A tyrosine stands out on the surface of this amino acid racemase, and the starting design, an 86-residue helical minibinder, gathers several side chains around it.

The target sequence: MPVRPPLHIGIVACSAEGAALCYRTICAEGAQRLGPHAHPEVSLHSLSLADYVACLERNDLAGVGALMLTSADRLARAGADFLICPDNTIHQALGHVLPQSPLPWLHIAEEVAAQAAARGLRRIGILGTRWLVDSPVYPDKLQARGLDYVRPAPADRDLLARVIMDELVYGVFKPESVALLQGVVARLRDAGCDAVVLGCTELPLVLNDANCVLPTLDSTRILARAALDRALA

The starting binder: MRSRQLDRLVREAERVAERVYREAGDSDGERRAEEFERLADEGDGAGFFRLAEELYRFAKRNDAAVAEARRFYRDLKYLRAQAMHS

This is the structural model for those sequences.
């Protein structure tokens, strides 16, 4: 039986770092599955990050949705079969996007929730920036699958925000700060969590299964793998 | 050991600080560059960001390499914005 060509993945990009990581993961893991240098066709469309920042500074989720739709329309014209967005925070705007979208989307938190469910995980601690931790992005998708979630205590949310924004974004990897983050994971374990989601691209630089008392769910790489799986299905 | 990203930021900070102070006719450029280095060695990203803002304000007051100081400060703001979108 001839193998059908993989579906064409469209990446709605926001930050360069997250989009590049997602793209590289699809390509590298595609080659592991399809043979040397092989991966699905990928198109990436990136409006200026400044446009997204301006909308978020105004709390304008409808505006964020409009930017995402602009990219979705262009990726549809480029021949993409489905869309992903490797930005946890702007998933808050998908309610403004989906009714008008020319293509179906994978949702980063849904893909994390699906993997959690498939692994028999029950209660997920949410790690990330303040914008993500405070949002309904993960709670909504976890609850829809009958899974529970725990947000870190307020002091631990402050700690996460400081380490990410004042250290990790500059490439500062202090052992003391990593130990403090590992402590946040331990407190989530004590609250009954059986895994944590790394809801940003910075936390996997310093947190992983080997150095945490709970399994870690790397949201960006999970999304990339889900996109690859769908393209090859 | 410092990441390659932090090394690049430090080199840029030092270059911008030295140029700003030279164009302002102020001999403190080397000392200011050393302050960026110290903050990076200490892992004090918040201090590093504040010093870049101070450098930009100094550049404006003295009409000295303002475009370079603005660009460097804006580049640091961009890195923070990327975390918001990660």
């Amino acid at each position: 039986m001839p193998v059908r060509p993989p579906l064409h993945i469209g990446i709605v990009a926001c930050s360069a770092e997250g989009a590049a990581l997602c793209y590289r993961t699809i390509c590298a893991e595609g080659a592991q599955r399809l043979g040397p240098h092989a991966h699905p066709e990928v198109s990436l469309h990136s409006l200026s990050l400044a446009d997204y920042v301006a909308c978020l500074e105004r709390n304008d989720l409808a505006g964020v949705g409009a930017l995402m739709l602009t990219s979705a329309d262009r990726l549809a014209r480029a021949g993409a079969d489905f869309l992903i967005c490797p930005d946890n925070t702007i998933h808050q705007a998908l309610g403004h996007v989906l009714p008008q979208s020319p293509l179906p989307w994978l949702h980063i938190a849904e893909e994390v929730a699906a993997q959690a469910a498939a692994r028999g995980l029950r209660r997920i601690g949410i790690l990330g920036t303040r914008w993500l931790v405070d949002s309904p992005v993960y709670p909504d998708k976890l609850q829809a699958r009958g899974l529970d979630y725990v947000r870190p205590a307020p002091a631990d949310r402050d700690l996460l925000a400081r380490v990410i924004m004042d250290e990790l974004v500059y490439g500062v990897f202090k052992p003391e700060s990593v130990a403090l983050l590992q402590g946040v994971v331990a407190r989530l374990r004590d609250a009954g969590c059986d895994a944590v989601v790394l809801g940003c691209t910075e936390l996997p630089l310093v947190l992983n299964d080997a150095n945490c008392v709970l399994p870690t769910l790397d949201s960006t790489r999970i999304l990339a793998r889900a996109a690859l799986d769908r393209a090859l299905a | 050991m410092r990441s390659r990203q932090l090394d690049r930021l430090v080199r840029e900070a030092e270059r911008v600080a030295e140029r700003v102070y030279r164009e302002a006719g102020d001999s403190d450029g080397e000392r200011r560059a050393e302050e960026f280095e110290r903050l990076a060695d200490e892992g004090d990203g918040a201090g590093f960001f504040r010093l870049a803002e101070e450098l930009y304000r100094f550049a404006k007051r003295n009409d000295a390499a303002v475009a370079e100081a603005r660009r460097f400060y804006r580049d640091l703001k961009y890195l923070r914005a990327q975390a918001m979108h990660s």

That tyrosine is the target's Tyr170, met by the binder's first and fourth helices. The end of the fourth helix also reaches a pocket lined by target Cys14, Leu49, Tyr52, Leu56 and Asp87. Every structure and change in binding here comes from a computed prediction of the interface, and none is measured.

Problem: Is Q5W likely to reinforce the interaction with the target?

Solution: No, it is predicted to undermine it severely. In the binder's first helix, Gln5 rests on target Tyr170 and hydrogen-bonds to the backbone of Val169 and Gly171. The variant cannot be placed reliably, perhaps because a rigid, bulky ring fits poorly against that backbone.

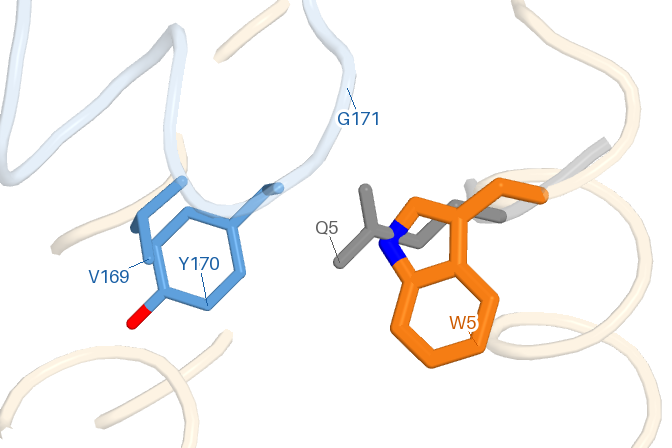
Q5W, old side chain in gray and new in orange, with target Val169, Tyr170 and Gly171 in blue. Throughout, dashed lines are the polar contacts of just the one model drawn; the text counts only contacts that most of the models share.

Problem: Suppose we swap in Q5R, L6A, E42D and Q82L. Is that an upgrade?

Solution: No, a large predicted downgrade, with no dependable binding arrangement. In the parent sequence, the best design so far, Leu6 lies against target Val172 and Gln82 bonds to the backbone of target Glu17. Alanine has less reach and leucine lacks a polar side chain, but no single mutation can be blamed.

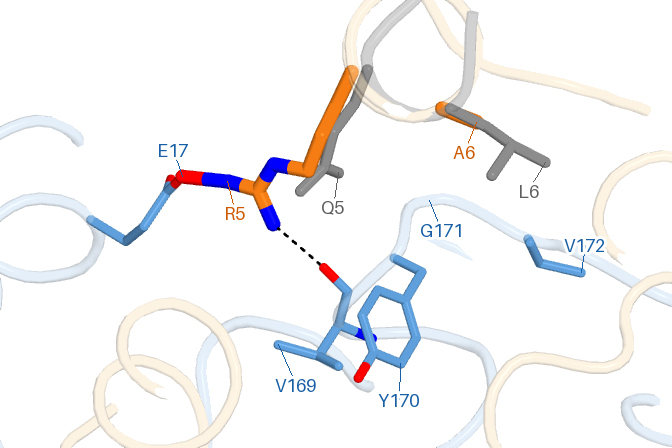
Q5R and L6A near target Glu17, Tyr170 and Val172.

Problem: Compared with the parent sequence, does the Y78W variant bind better?

Solution: No, predicted binding declines. Tyr78, in the binder's fourth helix, leans on target Leu49, whereas tryptophan meets Ala16. Although binder His85 gains contact with target Ser15, a small alanine may be a poor substitute for leucine as a packing partner.

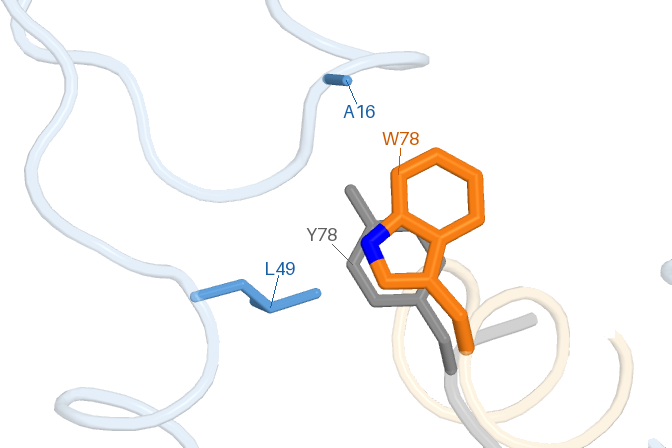
Y78W with target Ala16 and Leu49.

Problem: How would H85F change the interaction?

Solution: It is predicted to strengthen it greatly, and this variant becomes the parent sequence. Phenylalanine keeps histidine's packing in the target pocket and also reaches Val53 and Ile90. The side-chain hydrogen bond to target Asp87 goes, while binder Ser86 gains a backbone bond to that residue. This mostly nonpolar pocket seems to prefer a hydrocarbon ring to a polar one.

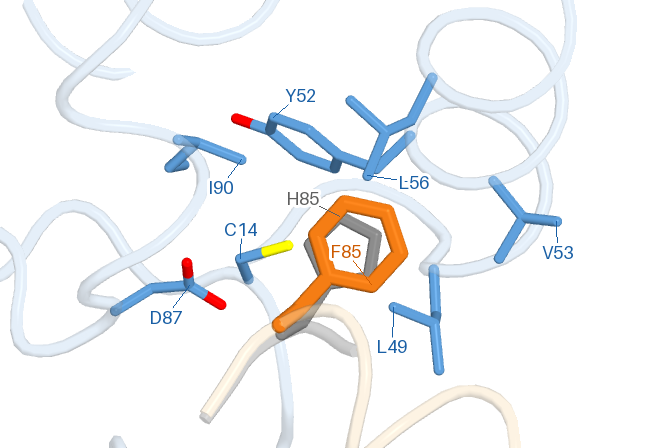
H85F among target Leu49, Tyr52, Val53, Leu56, Asp87 and Ile90.

Problem: Is the interaction likely to be reinforced by G45Y?

Solution: No, it is expected to be badly undermined. Gly45, in the binder's third helix, only grazes target Asp166 and Tyr170. With tyrosine the binder finds no convincing position, suggesting there is little room for a ring.

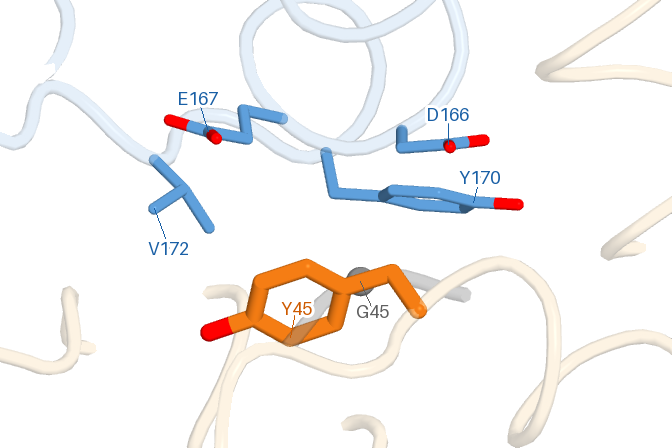
G45Y near target Asp166, Glu167 and Tyr170.

Problem: Suppose we try Y78L. Would that be an upgrade for binding?

Solution: No, a modelled downgrade. Leucine scarcely reaches target Leu49, and binder Gln82 loses its hydrogen bonds to the backbone of target Ala16 and Glu17. With larger and smaller replacements both faring worse, tyrosine appears well sized for this spot.

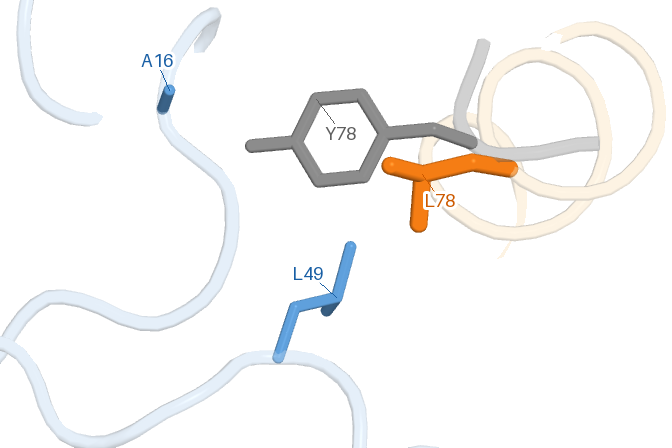
Y78L beside target Ala16 and Leu49.

Problem: Does the variant carrying S3Y, Q5Y, Y78W and Q82I improve on the parent sequence?

Solution: No, predicted binding falls sharply, and the docking becomes uncertain. Binder Ser3, Gln5 and Gln82 all hydrogen-bond to target backbone, which bulkier, greasier replacements may fail to do. Y78W is already unfavorable alone, but its share here is unknown.

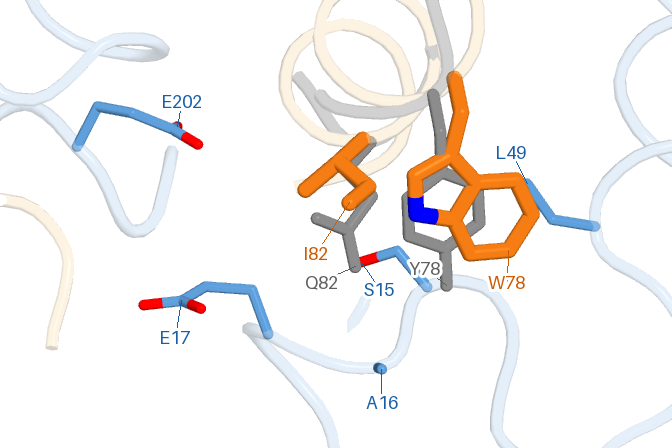
Q82I and Y78W with target Ala16, Glu17 and Leu49.

Problem: What would L79F do to the interaction?

Solution: It would weaken it greatly, by prediction. Leu79, in the binder's fourth helix, sits against target Tyr170, while phenylalanine merely brushes Val169 and Tyr170. Binder Gln5 also loses its bond to target Gly171, so the ring may disturb the fit of neighboring residues.

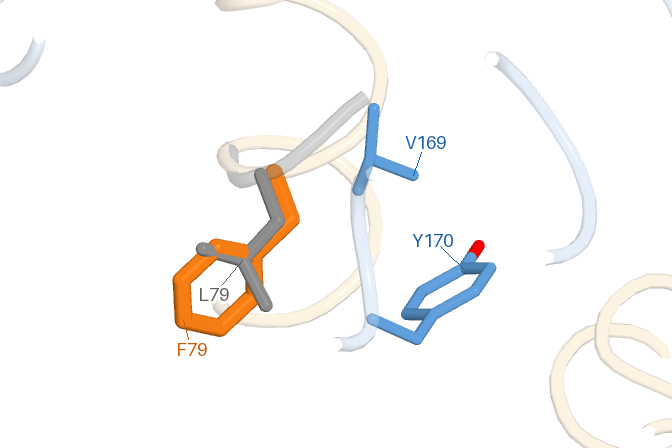
L79F beside target Val169 and Tyr170.

Problem: Are E14R and R80K likely to reinforce the interaction?

Solution: Yes, it is reinforced in the prediction, and both join the parent sequence. Like arginine, binder Lys80 forms a salt bridge with target Asp166, bonds to the Met165 backbone and touches Tyr170, though packing against Met165 is lost. Binder residue 14 makes no lasting contact in either form. Elsewhere, binder Gln82 gains target Leu49, and binder Ser86 loses its bond to target Asp87. These shifts do not clearly explain the gain.

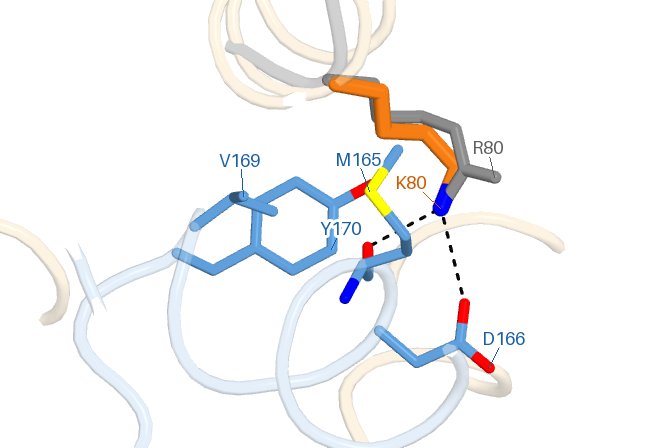
R80K with target Met165, Asp166 and Tyr170.

Problem: Suppose G43R, L79I, K80L and F85Y go in together. Is that an upgrade?

Solution: No, a steep computed downgrade, leaving no trustworthy picture of the complex. Leucine cannot keep the salt bridge to target Asp166, and tyrosine adds a hydroxyl to the ring that fills the pocket. Either could hurt, as could the other mutations.

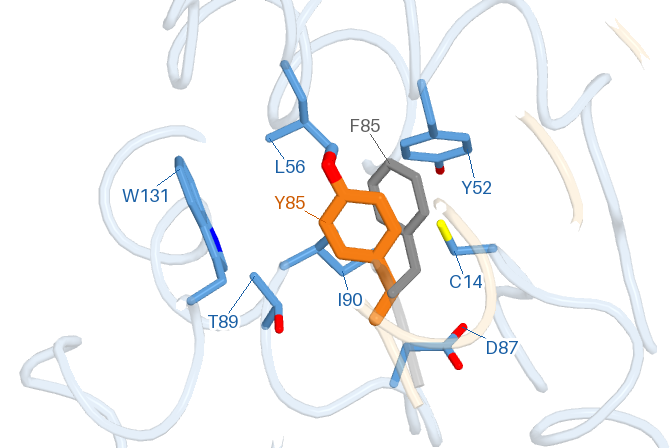
F85Y with target Tyr52, Leu56, Asp87 and Ile90.

Problem: Against the parent sequence, does binding improve with L9E, Y78G, K80I and Q82R?

Solution: No, it is predicted to decline drastically, and the binder's placement is unresolved. The mutations put a charge where binder Leu9 meets target Tyr170, strip the ring from beside target Leu49 and remove the partner of target Asp166. The damage may well be cumulative.

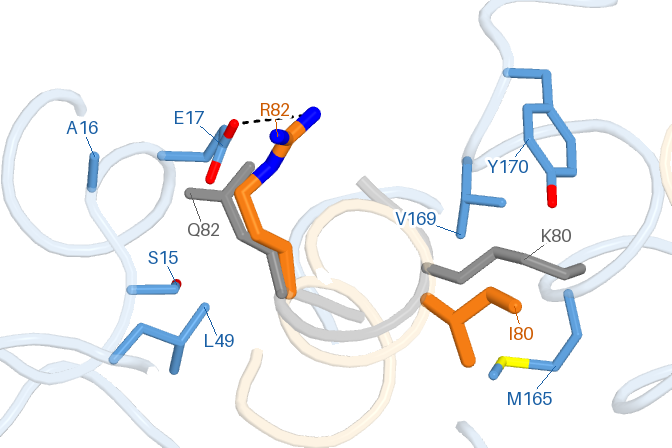
Q82R and K80I near target Glu17, Leu49, Met165 and Tyr170.

Problem: How would Q5R, F49L, R57E and D75Q change the interaction?

Solution: They are expected to strengthen it, and all are carried forward. Binder Arg5 keeps the contacts with target Val169 and Tyr170, trading the Gly171 bond for a salt bridge with Glu17. Binder residue 49 loosens against target Tyr170, binder Lys80 loses its bond to target Met165, and binder residues 57 and 75 have no stable contact. The new charge pair is a plausible cause, but Q5R is never tested alone and also appears in an earlier losing variant.

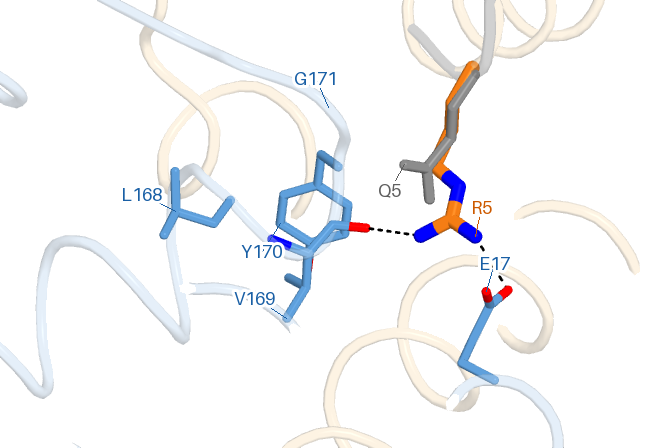
Q5R with target Glu17, Val169 and Tyr170.

Problem: Are G43Y and L49I likely to reinforce binding?

Solution: No, they are predicted to undermine it heavily. Replacing a binder loop glycine that hardly meets the target, Tyr43 lies along target Val172, Phe173, Lys174 and Pro175. Binder Ile49 restores packing with target Tyr170. These added contacts do not explain the loss, though the loop may need glycine's flexibility.

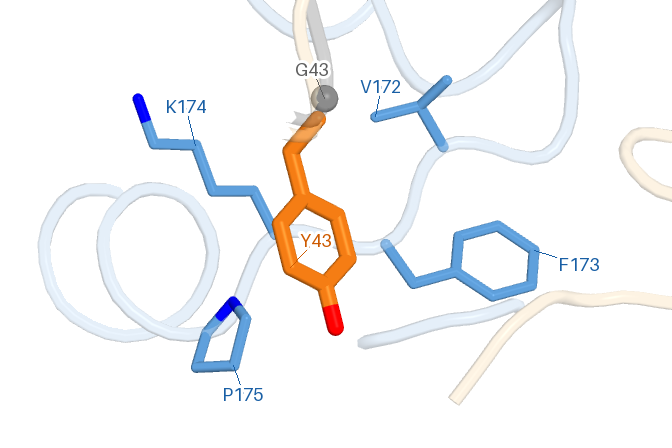
G43Y beside target Val172, Phe173, Lys174 and Pro175.

Problem: Suppose we introduce M84I and S86N. Would that be an upgrade?

Solution: No, the prediction is more of a wash, so the parent sequence stays. Binder Ile84 keeps target Trp131 but loses Leu56. At the binder's tip, Asn86 keeps a bond to target Glu202 and adds bonds to Ser15 and Gly18, giving up Asn88 and Cys200. Binder Phe85 loses its backbone bond to target Thr89. Gains and losses may cancel.

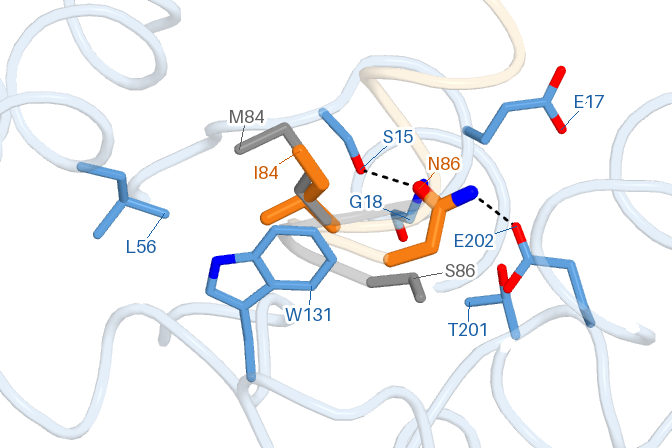
S86N and M84I with target Ser15, Gly18, Trp131 and Glu202.

Problem: Does a variant with K80T, M84L, F85T and S86M bind better than the parent sequence?

Solution: No, modelled binding drops a long way. Binder Thr85 bonds to target Asp87 but no longer reaches Leu49, Tyr52, Val53 or Leu56. The salt bridge to target Asp166 goes, as does binder Leu79's contact with target Tyr170. A new bridge from binder Arg5 to target Glu202 apparently cannot compensate.

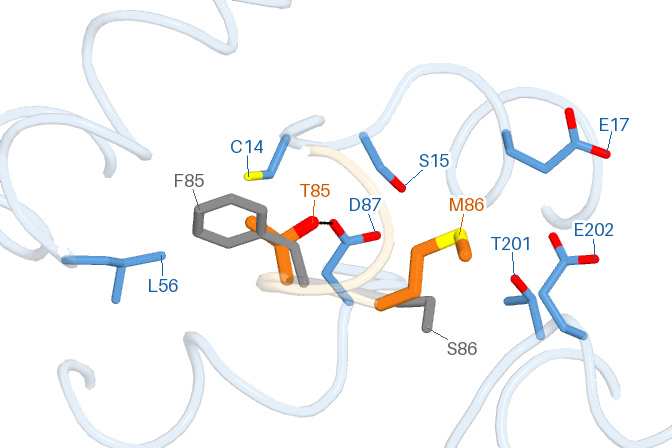
F85T and S86M with target Cys14, Ser15, Asp87 and Glu202.

Problem: How would M84V and F85Y affect the interaction?

Solution: They are predicted to weaken it. Binder Val84 loses target Leu56, while binder Tyr85 stays in the pocket but loses target Tyr52, Asp87 and Ile90. The hydroxyl may displace the ring, although the shorter valine could contribute too.

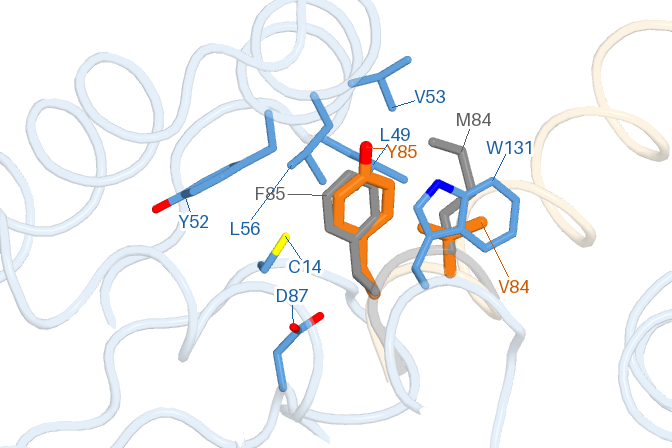
F85Y and M84V among target Leu49, Tyr52, Leu56 and Trp131.

Problem: Is F85K likely to reinforce the interaction?

Solution: No, the computed interaction is deeply undermined. Lysine touches target Asp87 without forming a salt bridge and loses Tyr52 and Ile90, while binder Met84 slips off target Leu56. Burying a charge among nonpolar side chains is probably costly.

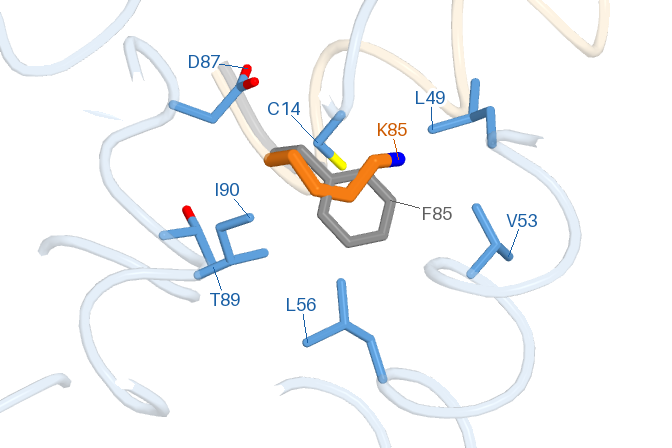
F85K with target Leu56, Asp87 and Ile90.

Problem: Suppose S3L and L6I are swapped in. Is that an upgrade?

Solution: No, an expected downgrade. Binder Ser3 bonds to the backbone of target Gly171 and touches Phe173, whereas leucine holds no steady contact. Binder Ile6 keeps target Val172 and adds Tyr170 and Gly171. Backbone bonds appear at binder Glu42 and Gly45 but vanish at Phe85. The lost bonds may outweigh the additions.

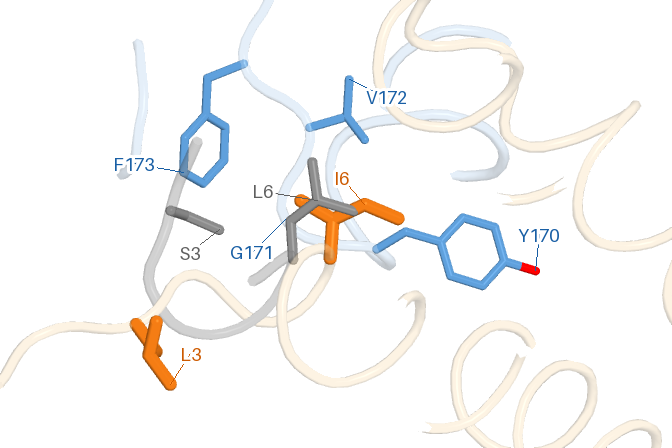
L6I and S3L with target Tyr170, Gly171, Val172 and Phe173.

The best design overall carries Q5R, E14R, F49L, R57E, D75Q, R80K and H85F. It is predicted to bind far better than the start, with a confidently modelled interface.

Its sequence: MRSRRLDRLVREARRVAERVYREAGDSDGERRAEEFERLADEGDGAGFLRLAEELYEFAKRNDAAVAEARRFYRQLKYLKAQAMFS

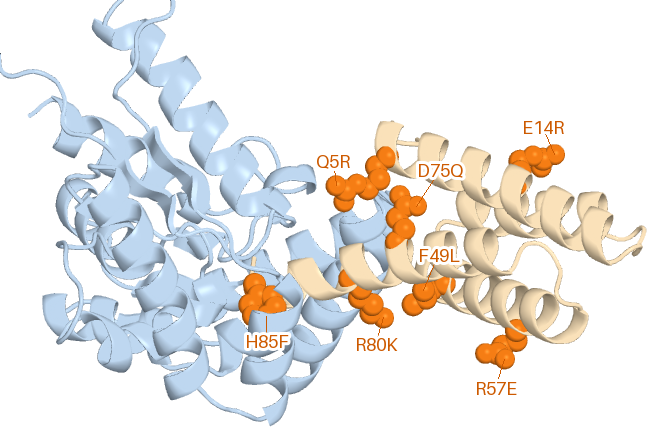
The whole final complex, target in pale blue and binder in pale orange, with side chains that differ from the start as orange spheres.

What, then, does this target want? The predictions most clearly favor phenylalanine at binder position 85, filling the pocket around target Leu49, Tyr52, Val53, Leu56 and Ile90. Around target Tyr170, the best design keeps leucines at binder positions 9, 76 and 79, and tyrosine at binder position 78 suits target Leu49.

The favored designs also offer positive side chains to the target's acids, position 80 to Asp166 and position 5 to Glu17, though neither pairing is tested in isolation. They keep binder Ser3 and Gln82 as polar partners for target backbone, while positions 84 and 86 seem to allow some variation.

The predictions argue against small, polar or charged residues in the pocket, against aromatic rings at binder positions 5, 45 and 79, and, less certainly, against bulk at position 43. Extra contacts alone do not ensure better predicted binding.